Target, a DUF222 domain-containing protein from Pseudoclavibacter: MSPDIVAARDALHIARLMRAEYLLGVNDAVLTIDDVIRSSRQPARSPLRRIQLRQLLMAQTGTGPKGADLTIERMFDLLELRRPPKRPTIAWLLDERAGGVRLRAFLDARTTSSEPPWPQWPYETTRGKSQ

Starting antibody Fv, heavy and light chains: VH: EVQLVQSGAEVKKPGASVKVSCKASGYKSTSGAFYWVRQAPGQGLEWIGEIYTFSGYTNFNEKFKSRATLTVDTSTSTAYLELSSLRSEDTAVYYCARNLPFAYWGQGTLVTVSS VL: DIQMTQSPSSLSASVGDRVTITCKASQNIDEFLAWFQQKPGKAPKGLIYSEDELFSGVPSRFSGSGSGTDFTLTISSLQPEDFATYYCQQDYGLPYTFGQGTKVEIK

The predicted pose of the binder on its target:
Amino acid sequence: MSPDIVAARDALHIARLMRAEYLLGVNDAVLTIDDVIRSSRQPARSPLRRIQLRQLLMAQTGTGPKGADLTIERMFDLLELRRPPKRPTIAWLLDERAGGVRLRAFLDARTTSSEPPWPQWPYETTRGKSQ
Amino acid sequence: EVQLVQSGAEVKKPGASVKVSCKASGYKSTSGAFYWVRQAPGQGLEWIGEIYTFSGYTNFNEKFKSRATLTVDTSTSTAYLELSSLRSEDTAVYYCARNLPFAYWGQGTLVTVSS
Amino acid sequence: DIQMTQSPSSLSASVGDRVTITCKASQNIDEFLAWFQQKPGKAPKGLIYSEDELFSGVPSRFSGSGSGTDFTLTISSLQPEDFATYYCQQDYGLPYTFGQGTKVEIK
């Protein structure tokens, strides 16, 4: 096996282990999900960017599949996405072409509120103005 | 409370090896990294490398990569730095730390390399 | 390697003074800058991380600012316990690197 093929396989394995390491840290409450998002911006920790937002949310103790899916749906509603990604990742969240709006929507969607995101939520799927 | 307790001071001759331990207590964690930093007398701080507890993955400052070995015993929450082929310029206080950016520090271990 | 350059190398100040220490990175490190305090014979102690976030238990007289390549640590009103050496550190890229230190002494 060529050295280049061996190095690529080792890099993929290390990347998977790094993601597992950080998700375990969230589950142990040693890290917050915000810590993981921040760390993914460091070049040496770029493999963290492939973590799905669902995995990240569910790593938190007390957040189950329904809670994670609700948070993601709320984020998509805040963004008024016509065709949201099926499995959004930290990379999608941090995409510079979005100018930071995805990260802001994710932070807002995680906030517990007694009020809906807009007056007709959930009966209207977009914030109160058509675009 | 998280504490990092390091092994005692060492005196070594050039060419020898030293192994410094760093025991974490206050919580048991199967994740996160141990970081190693040194400080020569009257000098600044120098990052040696890091090891992740769950995966065993390591990153090194290239300056030390050929001589440094990092290990973790997860059953005792203890990290080890082994530095081989010691020279007089390796005389320093060696620190372990946890959580980036180095939220918790050990008390330091003085390693003196003299003929 | 990302070089971190602090200024000044040392300064003398009195209790109550406003002290400013600067740190310059040789390339853009975004917000990945931390500040540490070290007293003789002791391990460093974290003050600031992510450029302007205080570590737990750090007094509010310490603050950080800057971005990209130019960063500043400010002590708004110097206290007797603040006489120490201060280091900046980048954790953007490997190897992680420290500034050479700034010694703050009693005037």

The site is largely helical, running from target Ile14 past Glu21 and Tyr22 to Asp28, then on to a basic patch of Arg38, Arg41 and the loop residue Arg45. The heavy chain covers the first stretch, the light chain faces Arg38 and Arg41, and both reach Arg45. Numbering is sequential along each chain, and antibody residues are marked heavy or light.

All structures and binding outcomes here are computed estimates, and none has been measured. Each design is compared with the template, the best design up to that point.

## Design 1

Heavy F54V, in CDR-H2, leaves predicted binding about the same. Valine keeps the backbone hydrogen bond and packing with target Glu21 but loses the ring's contact with Leu24, which therefore seems dispensable. The template stays.

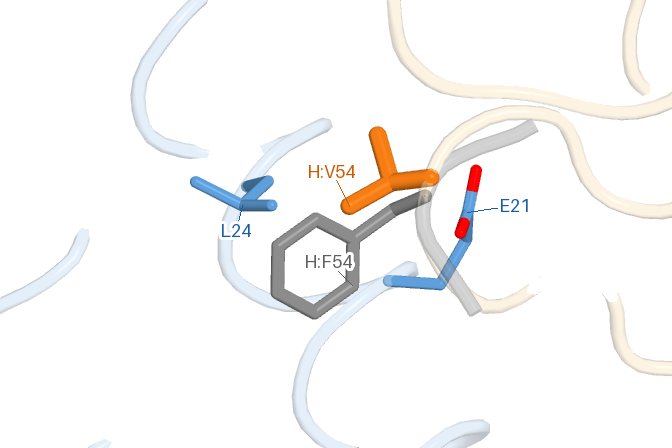
Heavy F54V by target Glu21 and Leu24, with the old side chain gray, the new one orange and target residues blue. These views use one predicted model apiece and draw its polar contacts as dashes; the discussion ignores those that don't recur across predictions.

## Design 2

Light F32D, in CDR-L1, is predicted to bind far worse and is dropped. The phenylalanine lies against target Arg38, Arg41 and Gln42, whereas the variant has no reliable pose. An acid might seem suited to arginines, but this spot probably needs a broad face for their side chains to rest on.

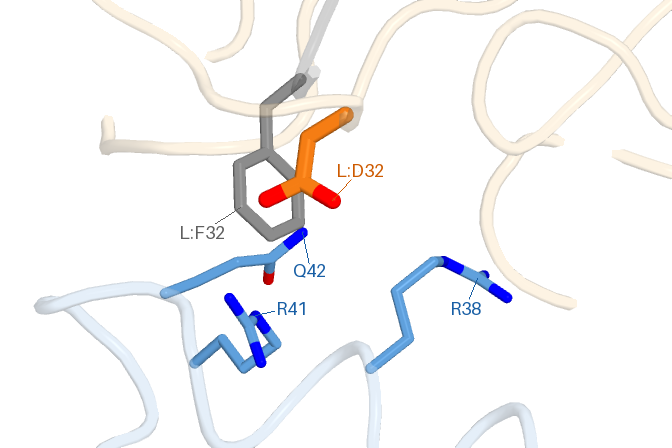
Light F32D with target Arg38, Arg41 and Gln42.

## Design 3

Heavy S29G, in CDR-H1, and heavy Y35F together have a neutral predicted effect. Both positions are peripheral before and after, the first grazing target Asp28 and the second Arg45. Heavy Ser31 gains a hydrogen bond to Asp28 without evident benefit, and neither substitution is kept.

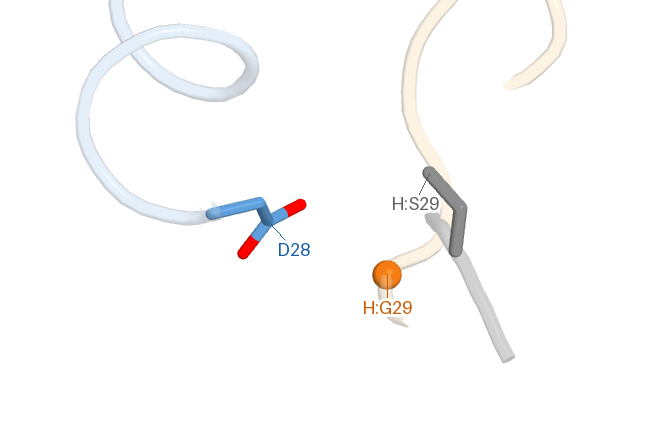
Heavy S29G near target Asp28.

## Design 4

With heavy S31R and G32S, both in CDR-H1, predicted affinity is far lower. In the template, heavy Ser31 packs against target Glu21 and Leu24, and the heavy Gly32 backbone hydrogen-bonds to Glu21. The variant cannot be placed with confidence. The loop may be disturbed where it meets the helix, but either substitution could be responsible, and both are discarded.

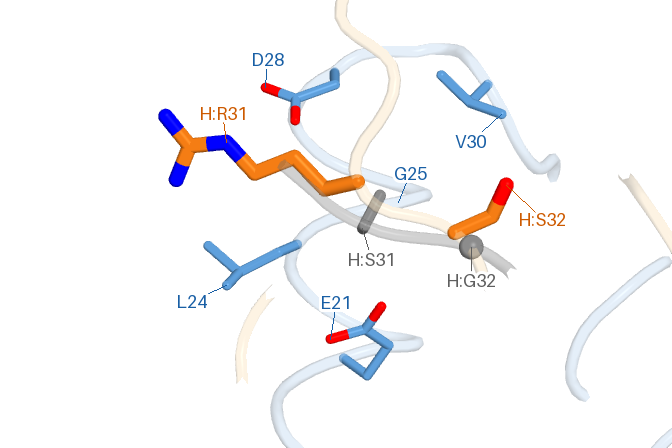
Heavy S31R and G32S with target Glu21, Leu24, Gly25, Asp28 and Val30.

## Design 5

Heavy F54R with heavy L100P, in CDR-H3, makes little predicted difference. The arginine gives up the ring's contacts with target Glu21, stays against Leu24 and forms a salt bridge with Asp28. Proline loses the leucine's faint contacts with Gln42 and Arg45. Gains and losses may cancel, and the template is unchanged.

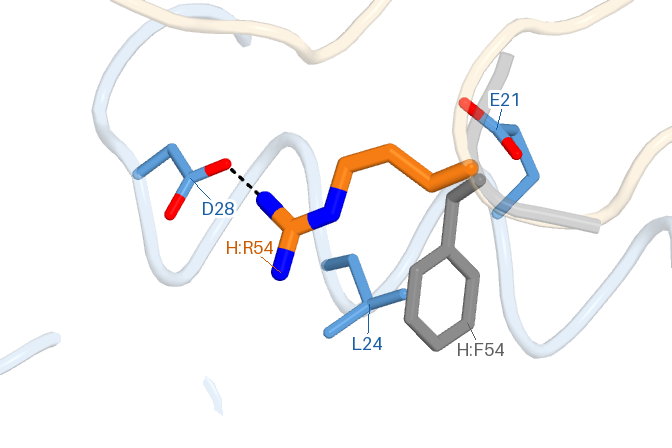
Heavy F54R among target Glu21, Leu24 and Asp28.

## Design 6

Heavy A33L, in CDR-H1, is predicted to bind better and becomes the template. Alanine has no lasting contact, while leucine just reaches target Tyr22 and Arg45. Nearby, heavy Tyr52 loses its hydrogen bond to Tyr22 but gains packing on Met18, and heavy Ser31 bonds to the Gly25 backbone. The benefit may come from filling space and reseating these neighbors.

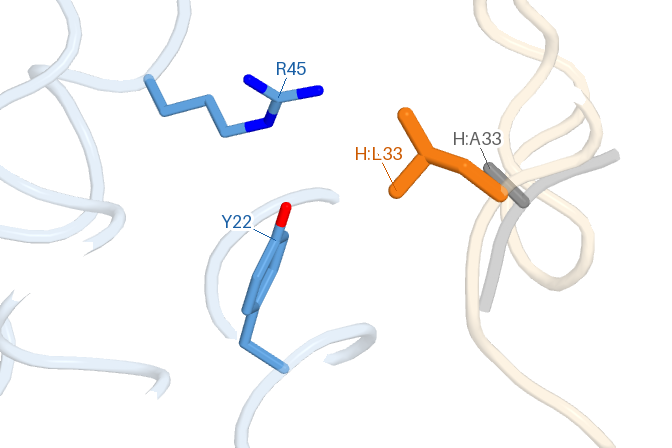
Heavy A33L near target Tyr22 and Arg45.

## Design 7

Heavy Y52F, in CDR-H2, with heavy P101S, in CDR-H3, gives a better predicted binder, and both are carried forward. The ring still lies against target Met18, Glu21 and Tyr22, and trades its hydrogen bond to Arg45 for packing. Serine leaves the proline's contacts with Val30 and Leu31 and only brushes Arg38, while heavy Leu100 settles against Asp35. Removing proline may let CDR-H3 adjust, though the pair's effects cannot be separated here.

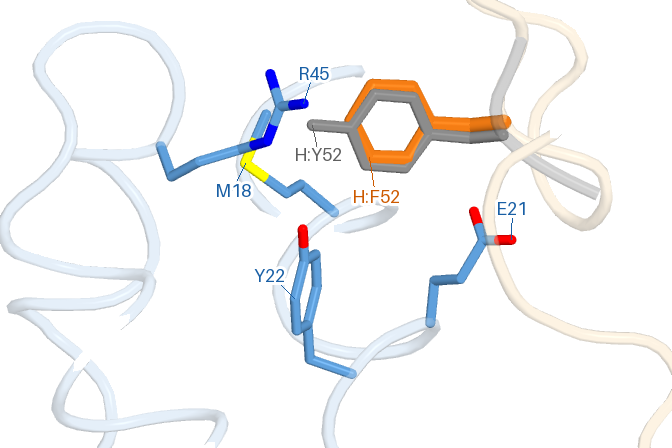
Heavy Y52F with target Met18, Glu21, Tyr22 and Arg45.

## Design 8

The predicted effect of heavy E50K, in CDR-H2, is strongly negative, so the glutamate stays. Its salt bridge with target Arg45 gives way to two facing positive charges, and no trustworthy pose emerges. Repulsion and the lost bridge are the likely causes.

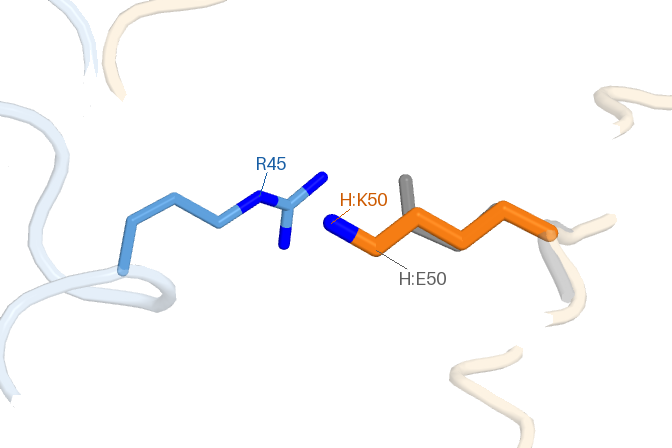
Heavy E50K, laid onto the template's pose, beside target Arg45.

## Design 9

Light D30E, in CDR-L1, and light Y92F, in CDR-L3, leave predicted affinity level and are not adopted. Either acid forms a salt bridge with target Arg41, and either ring packs on Pro43. Chain length in the first case and the hydroxyl in the second appear to matter little.

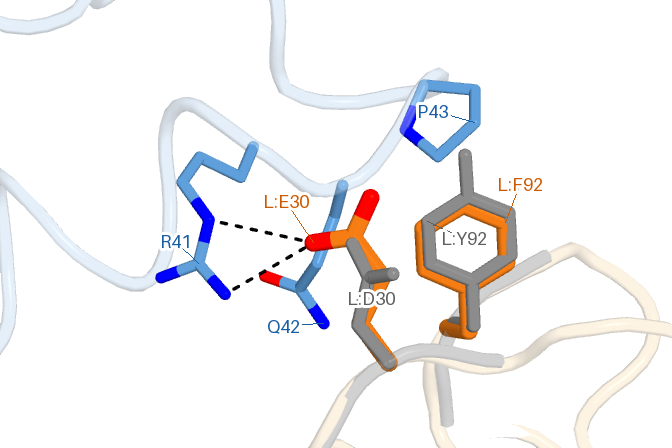
Light D30E and Y92F with target Arg41, Gln42 and Pro43.

## Design 10

Heavy G32N with heavy E50F is computed to be highly unfavorable and is set aside. The template's backbone bond to target Glu21 and salt bridge to Arg45 are both at stake, and the new pose is too uncertain to read. Given design 8, losing the acid is a plausible cause, although the asparagine may contribute.

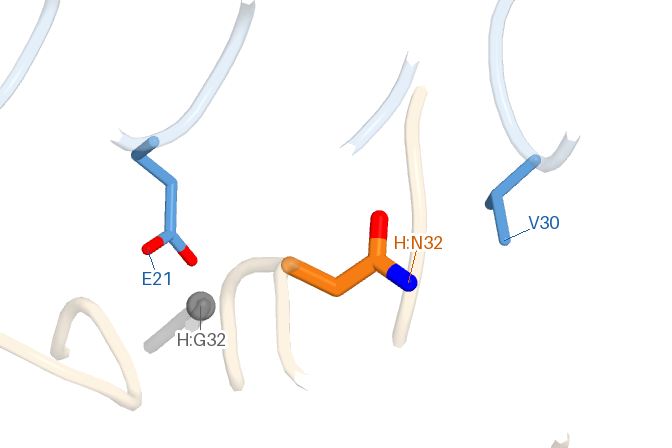
Heavy G32N near target Glu21 and Val30.

## Design 11

Heavy T30R, in CDR-H1, is predicted to bind about as well as the template, which stands. Threonine skims target Leu24 and Asp28. Arginine packs on Leu24 but forms no salt bridge with Asp28, and the added contact seems to be worth little.

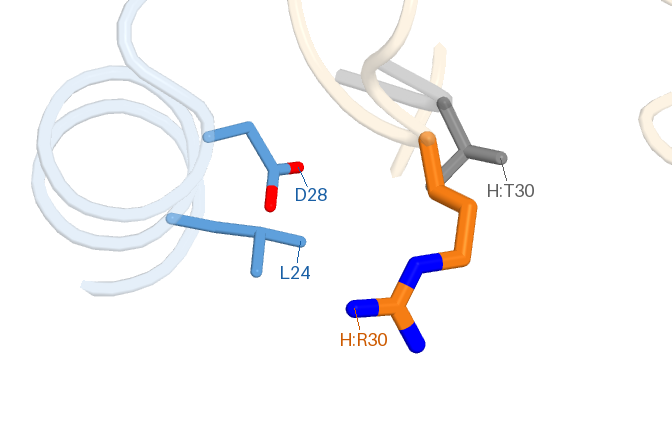
Heavy T30R beside target Leu24 and Asp28.

## Design 12

Reverting heavy L33A and F52Y together yields a poorer predicted binder, so neither is kept. Alanine loses the leucine's slight reach to target Tyr22 and Arg45. Tyrosine recovers the hydrogen bond to Arg45 but no longer packs on it or on Met18. As in design 6, the ring's contact with Met18 goes with the larger residue at heavy position 33, suggesting that this residue helps seat it.

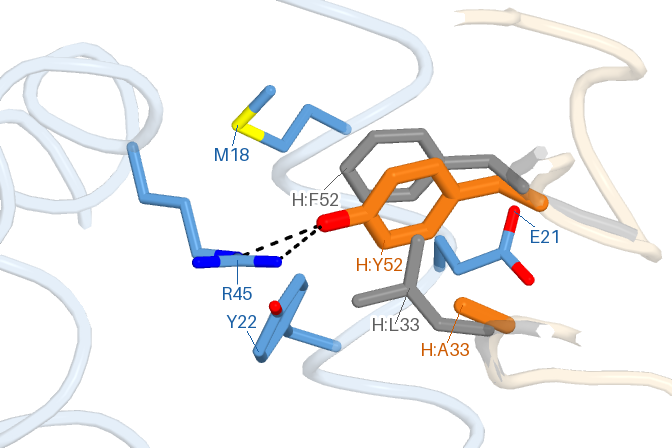
Heavy L33A and F52Y with target Met18, Glu21, Tyr22 and Arg45.

## Design 13

For heavy F52Y with heavy S101N, the predicted effect is negligible, and the template stays. With heavy Leu33 present, tyrosine keeps the packing on target Met18, Glu21 and Tyr22 and hydrogen-bonds to Arg45. Asparagine loses the serine's marginal contact with Arg38. Either ring appears acceptable, which points tentatively to position 33 for the loss in design 12 and to proline removal for the gain in design 7.

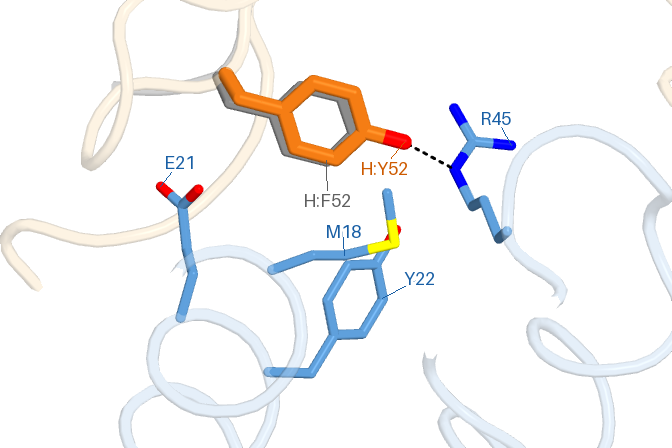
Heavy F52Y against target Met18, Glu21, Tyr22 and Arg45.

## Design 14

Heavy S55R, in CDR-H2, is predicted to bind much worse and is rejected. Arginine keeps the serine's contact with target Leu17 and adds packing and a backbone bond with Glu21, so the local contacts do not explain the result. However, heavy Tyr27 and Ser29 lose Val30, and heavy Ser31 loses its packing on Glu21. The bulky side chain may shift CDR-H1 on the target.

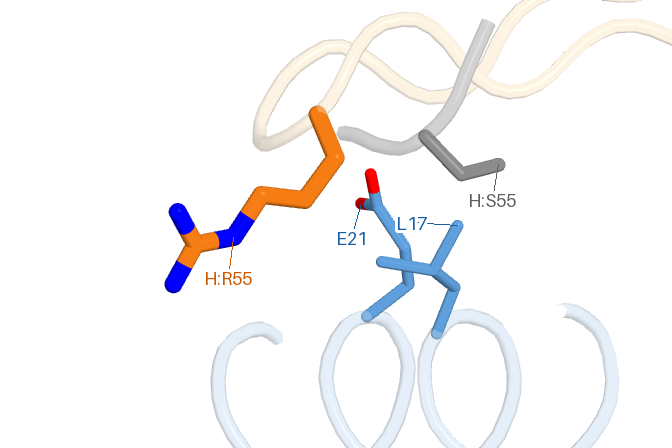
Heavy S55R with target Leu17 and Glu21.

## Design 15

Predicted affinity is lower with heavy F52Q, and phenylalanine is retained. Of the ring's contacts with target Met18, Glu21, Tyr22 and Arg45, glutamine keeps only Glu21. A flexible polar chain probably cannot cover this surface as either aromatic residue does.

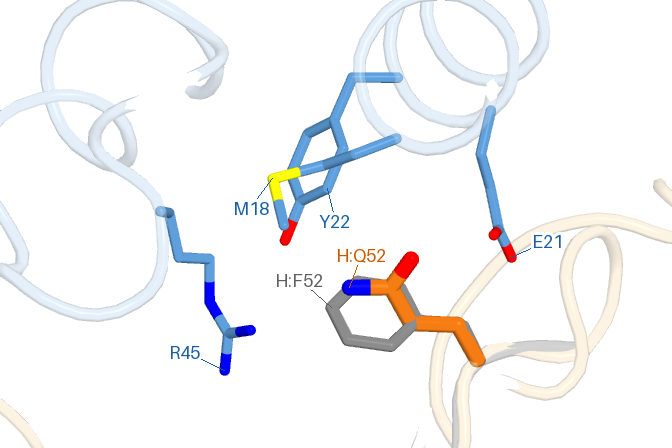
Heavy F52Q with target Met18, Glu21, Tyr22 and Arg45.

## Design 16

Heavy G32L with heavy L33E is computed to be favorable and becomes the template. Heavy Leu32 keeps the glycine's backbone bond to target Glu21 and adds packing on Tyr22 and Leu31. Where leucine only grazed the target, heavy Glu33 forms a salt bridge with Arg45 and both packs against and hydrogen-bonds to Tyr22. These gains apparently outweigh its closeness to the like-charged Glu21. Bulk alone at heavy position 32 is thus unlikely to explain designs 4 and 10.

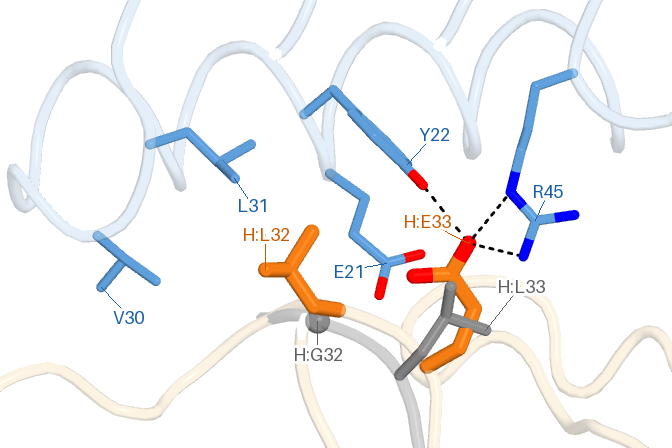
Heavy G32L and L33E with target Glu21, Tyr22, Val30, Leu31 and Arg45.

## Design 17

Heavy L32G with light D52S, in CDR-L2, leaves predicted binding essentially unchanged, and the template holds. Glycine keeps the backbone bond to target Glu21 but loses the packing on Tyr22 and Leu31, while heavy Glu33 is no longer close to Glu21. Neither light residue has a steady contact. This suggests that heavy Glu33 supplies most of the gain in design 16.

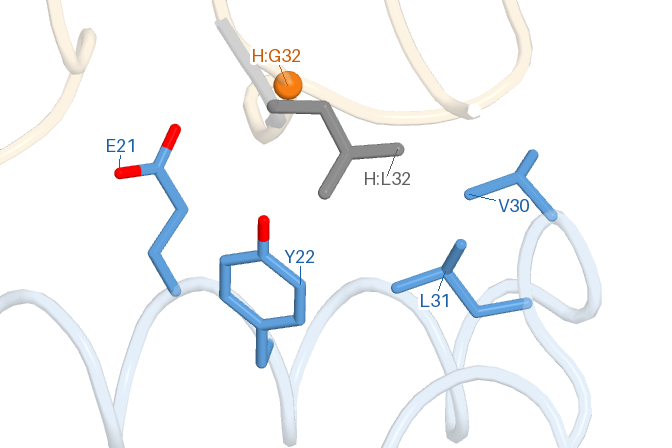
Heavy L32G near target Glu21, Tyr22, Val30 and Leu31.

## The resulting design

Design 16 is the best overall and is predicted to bind far better than the start, with a confidently modelled interface. It carries heavy G32L, A33E, Y52F and P101S and an unchanged light chain.

Final sequences: VH: EVQLVQSGAEVKKPGASVKVSCKASGYKSTSLEFYWVRQAPGQGLEWIGEIFTFSGYTNFNEKFKSRATLTVDTSTSTAYLELSSLRSEDTAVYYCARNLSFAYWGQGTLVTVSS VL: DIQMTQSPSSLSASVGDRVTITCKASQNIDEFLAWFQQKPGKAPKGLIYSEDELFSGVPSRFSGSGSGTDFTLTISSLQPEDFATYYCQQDYGLPYTFGQGTKVEIK

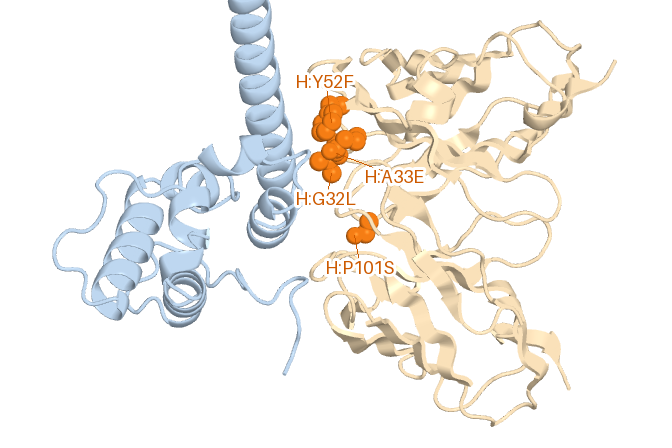
The final complex, with the target pale blue, the binder pale orange and side chains that differ from the start as orange spheres.

## What the target wants

The predictions favor acids at heavy 33 and 50 around target Arg45, an aromatic ring at heavy 52 against Met18, and phenylalanine at light 32 against Arg38, Arg41 and Gln42. Target Glu21 takes hydrogen bonds from heavy 31, 32, 53 and 54, largely through backbone atoms, which may explain why several side chains are tolerated at 32 and 54. Acids at light 30 and 31 pair with the basic patch, although their removal is untested. Heavy 55 seems best kept small, and heavy 101 may do better with a small polar residue than with proline.

The predictions argue against removing or reversing the charge at heavy 50, replacing the rings at heavy 52 or light 32 with polar side chains, placing arginine at heavy 55, or combining heavy S31R with G32S. Extra contacts around target Leu24 and Asp28 bring no clear predicted gain.